# Reading an antibody interface on a cytochrome b5 domain

A helical tryptophan, surrounded by hydrophobic side chains and lysines, marks the binding site on our target, a cytochrome b5 heme-binding domain-containing protein from core chlorophytes. The binder is an antibody Fv. Every structure and binding effect described here is computed, and none is measured.

Target sequence: MSLELTLDQLKAFDGSKPEGTIYISVKGVIYDVTSGSDFYGPGSGYHIFAGKEASRALALMSLKQEDCTGNLEGLTEAQLETLASWEAKFALKYQVVGRLLQVDAEGRAVWDYSSAAC

Starting design: VH: QVQLVQSGAEVKKPGASVKVSCKGSGYTSTIDFIHWVRQAPGQRLEWIGEIDPYFGVAYYNQKFKGRVTLTVDISASTAYMELSSLRSEDTAVYYCARESLRSDGTITIDVWGQGTLVTVSS VL: DVVMTQSPLSLPVTPGEPASISCRSSQSLVYSFGKTGLNWYLQKPGQSPQLLIYGASNRFSGVPDRFSGSGSGTDFTLKISRVEAEDVGVYYCMQQLGQPPTFGQGTKVEIK

Here is the predicted structure of the unmutated complex.
């Protein structure tokens, strides 16, 4: 079954629940990264991404909470390649569990993940 | 072309530490994780850990956790592996290796350093 | 840990003959989007390992077409259609899906 989660619902999957489930969204695809808790779990180096849409932060190589968004505007080609490499790592190691539901009040997508696809 | 050049052979006594360096050249990306793998005489290859070369965030094989530290100096394009409390069974060739994105969208370890022999003997 | 089991462990060959090496994993190596986390390496005498095959069946750049990989799930095969003298060394399968990555025992290919 494929989940659709809002950003607020996604936040619950940061490893803090008793089952320790960790989800991360990358370009709107939600990965179950629970097996990667050494990277993403509480107290670990990449925990800032747990329960968040991490695309911009991964592209920027940023551990700032404000960069955990799906906004790809203004990114360089090198930064988009960085994001593609992170996408490949997630796809190799983790199961997809769903999609991020990211629409405004008018039903329009909040972020455009079709980044100037070269 | 990407090359990984490692520091030279080391002879150590039990209980000592060793730090092996791995200098990269020809890199075009700072996000290709560096892996460390060892091979004791007559044994299979054994994965030690990997490190993100930008933030220095490392993941260790649990068999080595507590004795191994992976670090990077991004300005020098150099990764390091330090193994402490050496024992005779740590005698091995230690390799660094790079992973990279393949054209089919997968990540694969594709480039290896030349290896560093670490001999632990009393 | 995912256990990788190779057979045979020693493979003496006559030049020009085919060779076949088997690798079995304790868990399926097929992951999301149909990718397979199975690689093959050759370690020639006195050298570091070199990548031959990635994703079970993709030849790495510069690898001769006499090398081929096949298999899925838990059972994988590396074939050399006609062994040449330069193909001697130890062949390893490696899984890179589970953590930690793990290697097979190696198959030593040598001229008899």
């Amino acid at each position: 079954m494929s989940l659709e989660l809002t950003l607020d619902q996604l936040k619950a999957f940061d490893g803090s629940k008793p089952e320790g489930t960790i989800y991360i969204s990358v370009k709107g695809v939600i990965y179950d990264v629970t097996s990667g808790s050494d990277f993403y779990g509480p107290g670990s180096g990449y925990h800032i991404f747990a329960g968040k849409e991490a695309s911009r932060a991964l592209a920027l190589m940023s551990l700032k909470q404000e960069d955990c968004t799906g906004n790809l505007e203004g990114l360089t080609e090198a930064q988009l390649e960085t994001l593609a490499s992170w996408e490949a790592k997630f796809a190799l190691k983790y199961q997809v569990v769903g999609r991020l539901l990211q629409v405004d009040a008018e039903g329009r997508a909040v972020w455009d993940y079709s980044s100037a696809a070269c | 072309q990407v090359q990984l050049v490692q520091s030279g052979a080391e002879v150590k006594k039990p209980g000592a530490s060793v730090k092996v360096s791995c200098k990269g050249s020809g890199y075009t990306s700072t996000i290709d994780f560096i892996h460390w793998v060892r091979q004791a005489p007559g044994q299979r290859l054994e994965w030690i850990g990997e490190i993100d070369p930008y933030f220095g965030v490392a993941y260790y094989n649990q068999k080595f956790k507590g004795r191994v530290t992976l670090t990077v100096d991004i300005s020098a394009s150099t990764a390091y592996m330090e193994l402490s409390s050496l024992r005779s069974e740590d005698t091995a060739v230690y390799y660094c290796a790079r992973e990279s994105l393949r054209s089919d969208g997968t990540i694969t370890i594709d480039v290896w350093g030349q290896g560093t022999l670490v001999t632990v003997s009393s | 840990d995912v256990v990788m089991t190779q057979s045979p462990l020693s493979l003496p060959v006559t030049p020009g003959e085919p060779a076949s090496i088997s690798c079995r994993s304790s868990q399926s190596l097929v992951y999301s989007f149909g990718k397979t986390g199975l690689n093959w390496y050759l370690q020639k005498p006195g050298q570091s390992p070199q990548l031959l095959i990635y994703g079970a069946s993709n030849r790495f750049s510069g690898v001769p077409d006499r090398f081929s990989g096949s298999g899925s799930g838990t059972d994988f095969t590396l074939k050399i259609s006609r062994v040449e003298a330069e193909d001697v060394g130890v062949y390893y399968c490696m899984q890179q899906l589970g953590q930690p990555p793990t290697f097979g025992q190696g198959t030593k290919v040598e001229i008899k």

HC and LC mark the binder's heavy and light chains, numbered sequentially rather than by an antibody scheme. Each design is built on the best one so far, called the template.

## HC Ile31Pro and HC Leu101Tyr

Say we engineer HC Ile31Pro and HC Leu101Tyr into the binder: gain, loss, or no real change? A large predicted gain, and this becomes the template.

In CDR-H3, HC Leu101 only grazes the target, whereas tyrosine lies along the target helix at Glu81, Ala84, Ser85 and Ala88. Small helix residues plausibly leave room for a broad ring. In CDR-H1, proline keeps target Ser85 but trades Met61 and Thr82 for Trp86. Neither mutation can be credited alone.

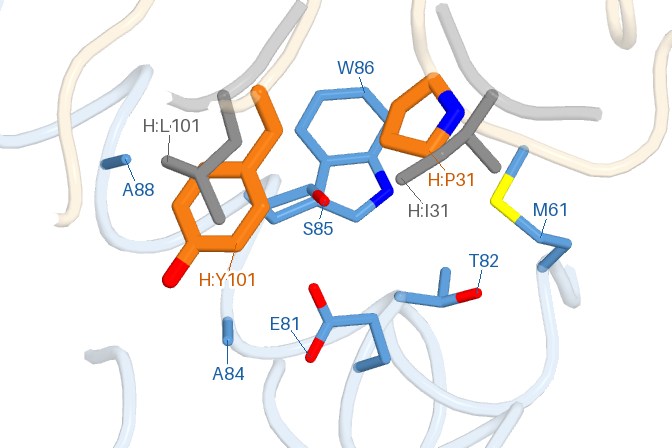
HC Ile31Pro and HC Leu101Tyr near target Met61, Glu81, Ser85, Trp86 and Ala88, with old side chains gray, new ones orange and target residues blue. Dashes in these pictures mark polar contacts in a single prediction; the discussion ignores those that don't recur across predictions.

## HC Ala58Ser and LC Phe33Tyr

Would HC Ala58Ser with LC Phe33Tyr bind any differently from the template? Yes, more weakly in the prediction, so both are dropped.

HC position 58 skims target Asp38 and Phe39 either way. LC Tyr33 reaches target Val96, where phenylalanine has no stable contact. These contacts do not explain the loss.

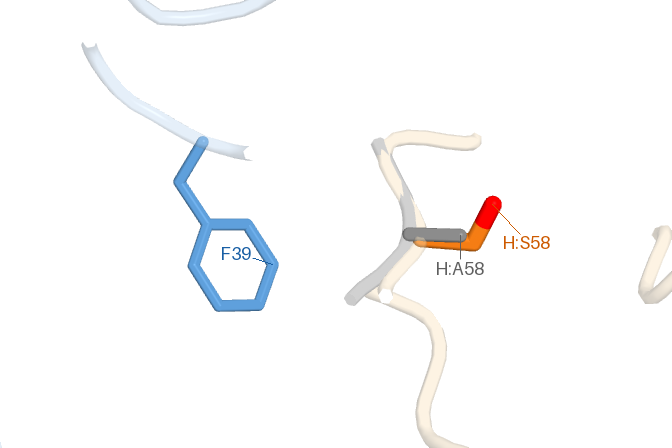
HC Ala58Ser beside target Phe39.

## HC Tyr54Phe and HC Tyr59Asn

What is the predicted effect of HC Tyr54Phe and HC Tyr59Asn? Neutral, and the template stays.

HC Phe54 still meets target Met61, suggesting the hydroxyl is dispensable. HC Asn59 keeps target Asp38 and Phe39 but loses tyrosine's hydrogen bond to the Ser35 backbone. A new bond from the HC Tyr60 backbone to target Asp38 may compensate.

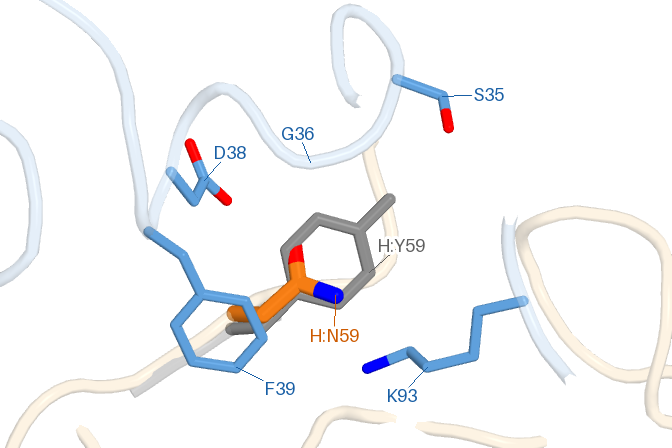
HC Tyr59Asn with target Ser35, Asp38 and Phe39.

## HC Val57Ala

Would HC Val57Ala make the binder better? Probably not; it looks unchanged, so valine stays.

The shorter CDR-H2 side chain loses target Gly45 but still rests against Phe39 and Tyr46, which may be enough here.

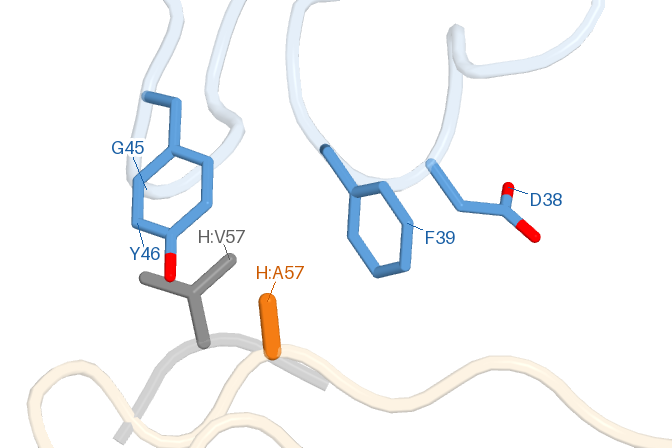
HC Val57Ala near target Phe39, Gly45 and Tyr46.

## HC Asp52Tyr

Say we introduce HC Asp52Tyr: gain, loss, or no real change? No real change is predicted, and aspartate is kept.

Aspartate hydrogen-bonds to target Tyr46, while tyrosine leans on target Trp86 instead. The HC Phe55 backbone picks up a bond to that same Tyr46, but HC Pro31 loses its packing. The exchanges seem to cancel.

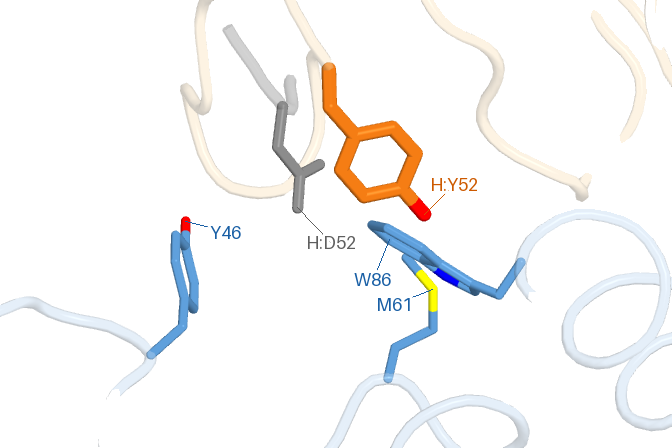
HC Asp52Tyr among target Tyr46, Met61 and Trp86.

## HC Tyr101Ser and HC Gly105Tyr

Would HC Tyr101Ser and HC Gly105Tyr alter binding? Yes, it is predicted to weaken, and neither is retained.

Serine keeps only target Ser85 from the stretch that HC Tyr101 covers. The new ring at HC position 105 merely brushes target Glu87 and Ala88, so it apparently cannot replace that packing. Either mutation could contribute to the loss.

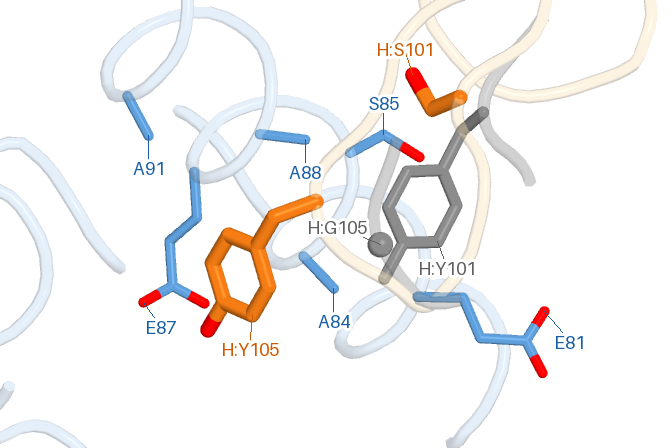
HC Tyr101Ser and HC Gly105Tyr along target Glu81, Ala84, Ser85, Glu87 and Ala88.

## HC Gly105Val

What is the computed effect of HC Gly105Val? Negative, so glycine stays.

Glycine just reaches target Ala88, and valine finds no lasting contact. Nearby, HC Ile107 loses target Leu92, and CDR-L1 contacts shift. The CDR-H3 loop may need glycine's small size or flexibility, which would also fit the tyrosine result.

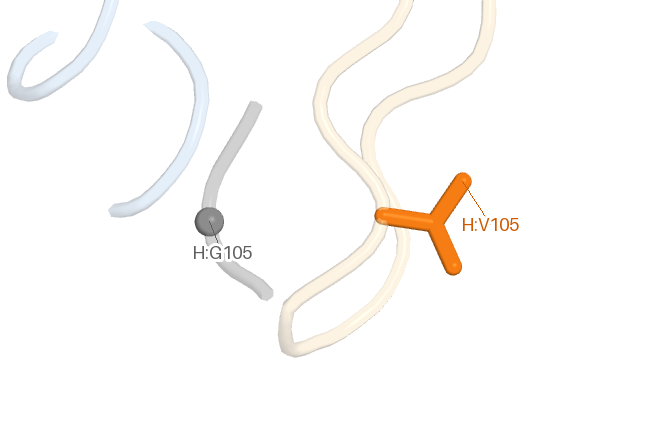
HC Gly105Val, with the old binder laid onto the new pose and no target residue close enough to draw.

## HC Pro31Ile, LC Tyr31Asp and LC Leu97His

Would HC Pro31Ile, LC Tyr31Asp and LC Leu97His improve the binder? Probably, yes, and all three enter the template.

Restored HC Ile31 trades target Ser85 and Trp86 for Met61 and Thr82, and its backbone bonds to target Lys89. LC Asp31 keeps target Ala91 but releases Leu92. In CDR-L3, histidine replaces leucine's packing against target Leu92 with a hydrogen bond to its backbone, something a leucine side chain cannot offer. The individual contributions are unresolved, but proline is evidently not essential.

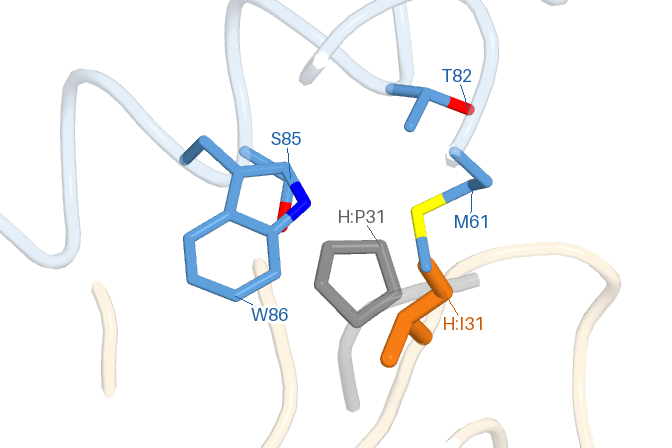
HC Pro31Ile with target Met61, Thr82, Ser85 and Trp86.

## HC Ala58Ser and LC Phe33Tyr on this template

Say we put HC Ala58Ser and LC Phe33Tyr into this template: gain, loss, or no real change? A predicted loss, so the pair is discarded again.

HC position 58 remains marginal. LC Tyr33 keeps target Ala91, but exchanges phenylalanine's packing against target Tyr31 and Val96 for a hydrogen bond to that tyrosine. An added hydrogen bond does not guarantee a better design.

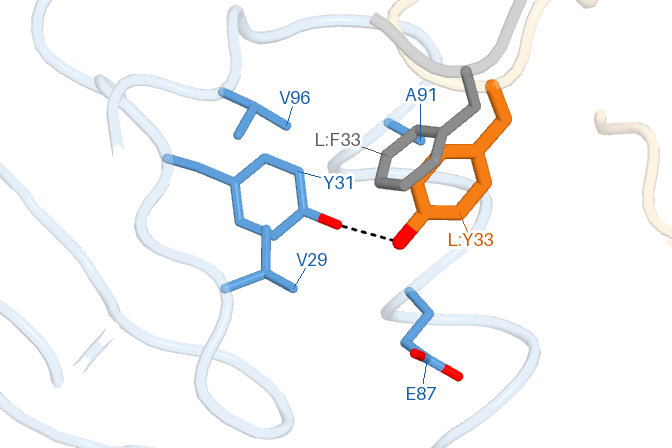
LC Phe33Tyr near target Tyr31, Ala91 and Val96.

## HC Phe55Met, HC Tyr59Ile and LC Ser32Met

Would a design with HC Phe55Met, HC Tyr59Ile and LC Ser32Met bind differently? Yes, far more weakly by prediction, and the template stands.

In the template, HC Phe55 nestles against target Tyr46, Met61 and Leu63. HC Tyr59 hydrogen-bonds to the target's Ser35 backbone, and LC Ser32 to target Gln95 and the Val96 backbone. The mutations remove those rings and hydroxyls together. The new complex cannot be modelled reliably, so the cause remains uncertain.

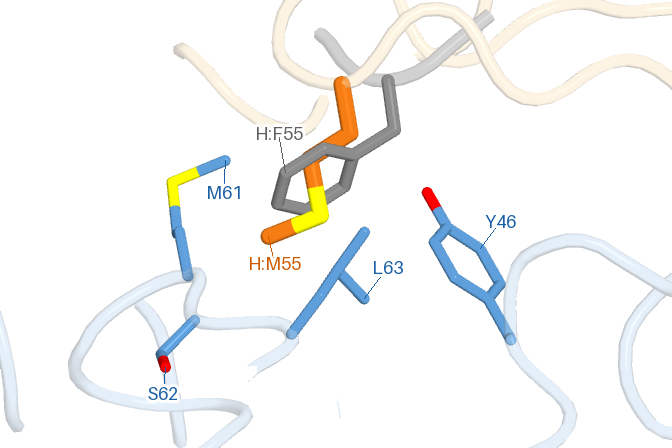
HC Phe55Met with target Tyr46, Met61, Ser62 and Leu63.

## HC Val57Ala and LC Phe33Tyr

What is the expected effect of HC Val57Ala with LC Phe33Tyr? Strongly negative, so neither is kept.

Alanine again loses target Gly45. LC Tyr33 hydrogen-bonds to target Tyr31 and Glu87 but leaves Val96, whose backbone also loses its bond from LC Ser32. Since the alanine is neutral on an earlier template, suspicion falls on tyrosine, though the combination may matter.

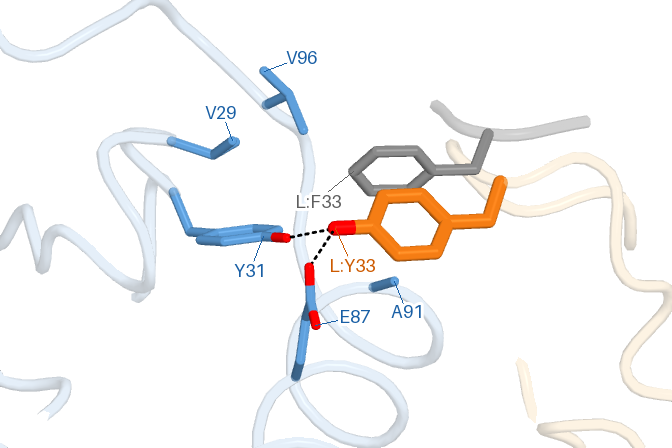
LC Phe33Tyr beside target Tyr31, Glu87, Ala91 and Val96.

## LC His97Val and LC Gln99Leu

Would LC His97Val and LC Gln99Leu make the binder better? Probably not; it looks worse, and both are set aside.

Valine cannot make histidine's bond to the target Leu92 backbone and hardly reaches the surface. LC Leu99 still touches target Lys93, but puts a nonpolar group beside a charged residue. Either could be costly.

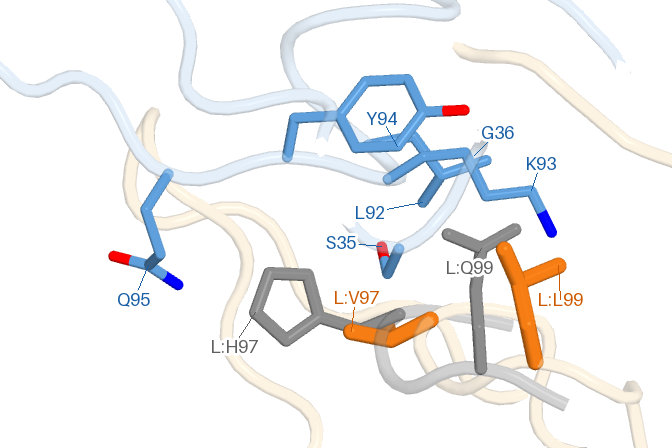
LC His97Val and LC Gln99Leu near target Leu92 and Lys93.

## LC Phe33Arg

Say we make LC Phe33Arg: gain, loss, or no real change? A predicted gain, giving a new template.

Arginine leaves target Tyr31 and Val96, keeps Ala91 and adds Ala88. LC Ser32 also lets go of target Val96, while LC Asp31 and LC His97 gain packing against target Leu92. Removing the ring may let the light chain settle against the helix.

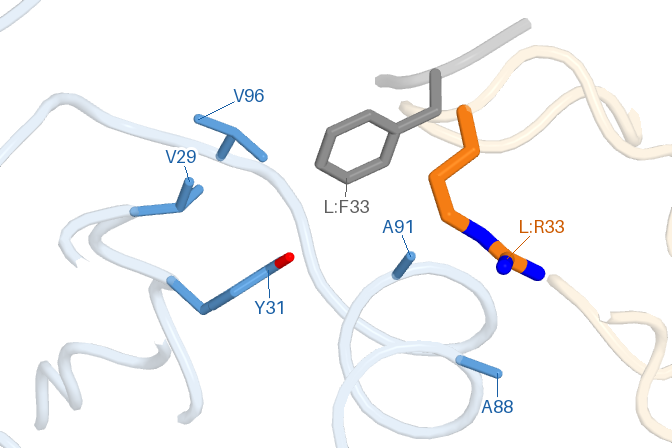
LC Phe33Arg with target Tyr31, Ala88, Ala91 and Val96.

## LC Arg33Gly

Would LC Arg33Gly change predicted binding? No, essentially not, so arginine stays.

Glycine gives up target Ala88 and only skims Ala91, but LC Ser32 gains packing there and hydrogen bonds to the target backbone at Ala91 and Tyr94. This suggests that arginine's advantage owes more to the missing ring than to its charge.

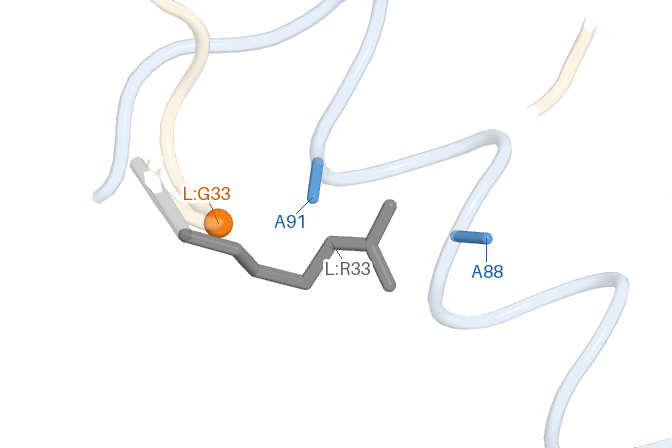
LC Arg33Gly beside target Ala88 and Ala91.

## HC Tyr101Leu and LC His97Leu

What is the modelled effect of HC Tyr101Leu and LC His97Leu? Strongly negative, and the template is unchanged.

Both restore starting residues. HC Leu101 holds target Ala84 and Ser85 but loses Glu81 and Ala88. LC Leu97 still contacts target Leu92, without the backbone hydrogen bond. This supports the tyrosine and histidine as a pair, without separating their shares.

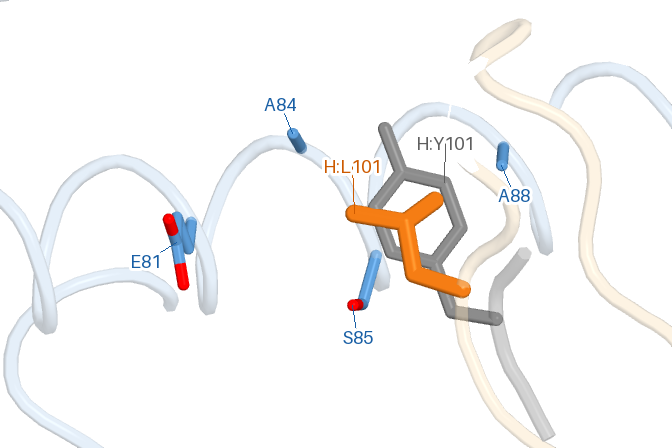
HC Tyr101Leu along target Glu81, Ala84, Ser85 and Ala88.

## HC Tyr54Trp, LC Ser32Arg and LC Gly37Arg

Would HC Tyr54Trp, LC Ser32Arg and LC Gly37Arg improve the binder? Probably not; it looks far worse, and none is adopted.

In the template, HC Tyr54 rests on target Met61, LC Ser32 lightly touches target Tyr31, Ala91 and Val96, and LC Gly37 grazes target Leu92. Added bulk and charge might disrupt this fit, but no dependable pose emerges to show how.

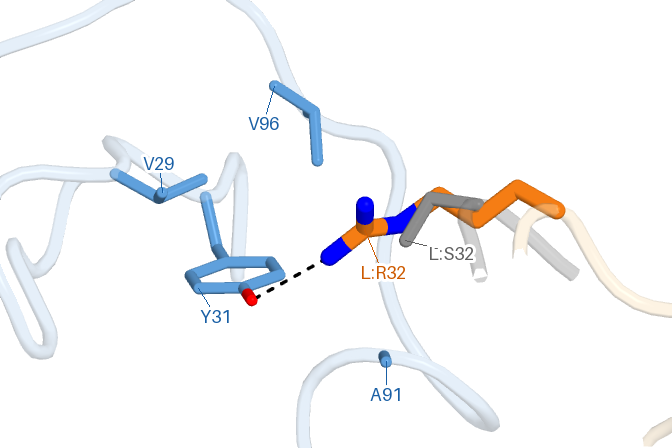
LC Ser32Arg near target Val29, Tyr31, Ala91 and Val96.

## What this target wants

The best design overall is the one produced by LC Phe33Arg. It also carries HC Leu101Tyr, LC Tyr31Asp and LC Leu97His, and is predicted to be far better than the start, with a confidently modelled interface.

Final design: VH: QVQLVQSGAEVKKPGASVKVSCKGSGYTSTIDFIHWVRQAPGQRLEWIGEIDPYFGVAYYNQKFKGRVTLTVDISASTAYMELSSLRSEDTAVYYCARESYRSDGTITIDVWGQGTLVTVSS VL: DVVMTQSPLSLPVTPGEPASISCRSSQSLVDSRGKTGLNWYLQKPGQSPQLLIYGASNRFSGVPDRFSGSGSGTDFTLKISRVEAEDVGVYYCMQQHGQPPTFGQGTKVEIK

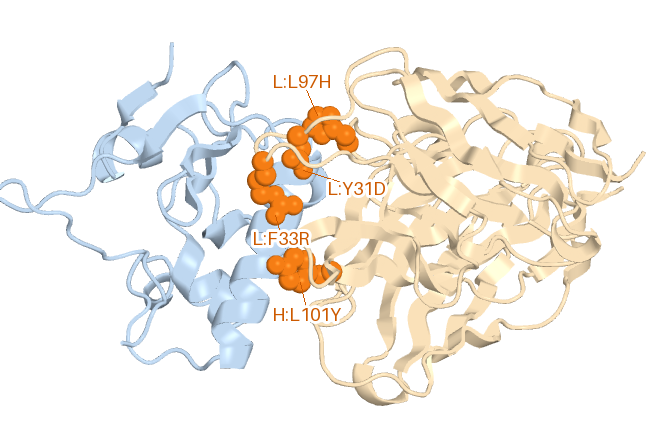
The whole final complex, with the target pale blue, the binder pale orange and side chains that differ from the start as orange spheres.

The predictions favor aromatic and hydrophobic packing from the heavy chain. HC Tyr101 covers the target helix from Glu81 to Ala88, HC Phe33 meets target Phe39, Trp86 and Lys89, and HC Ile107 meets target Ala88, Lys89 and Leu92. HC Tyr54, Phe55, Val57 and Tyr59 cover the target patch around Phe39, Tyr46 and Met61. Charges pair up too: HC Glu50 with target Lys93, HC Glu99 with target Lys89, and HC Lys65 with target Asp38.

On the light chain, the predictions favor a hydrogen-bonding side chain at LC position 97, facing the target Leu92 backbone, and arginine or glycine at LC position 33. They tolerate some variation at HC positions 52, 54, 57 and 59. They argue against enlarging HC Gly105 and, on the evidence of combined mutations only, against shrinking HC Tyr101, replacing HC Phe55, placing tyrosine at LC position 33, or adding bulk at LC positions 32 and 37.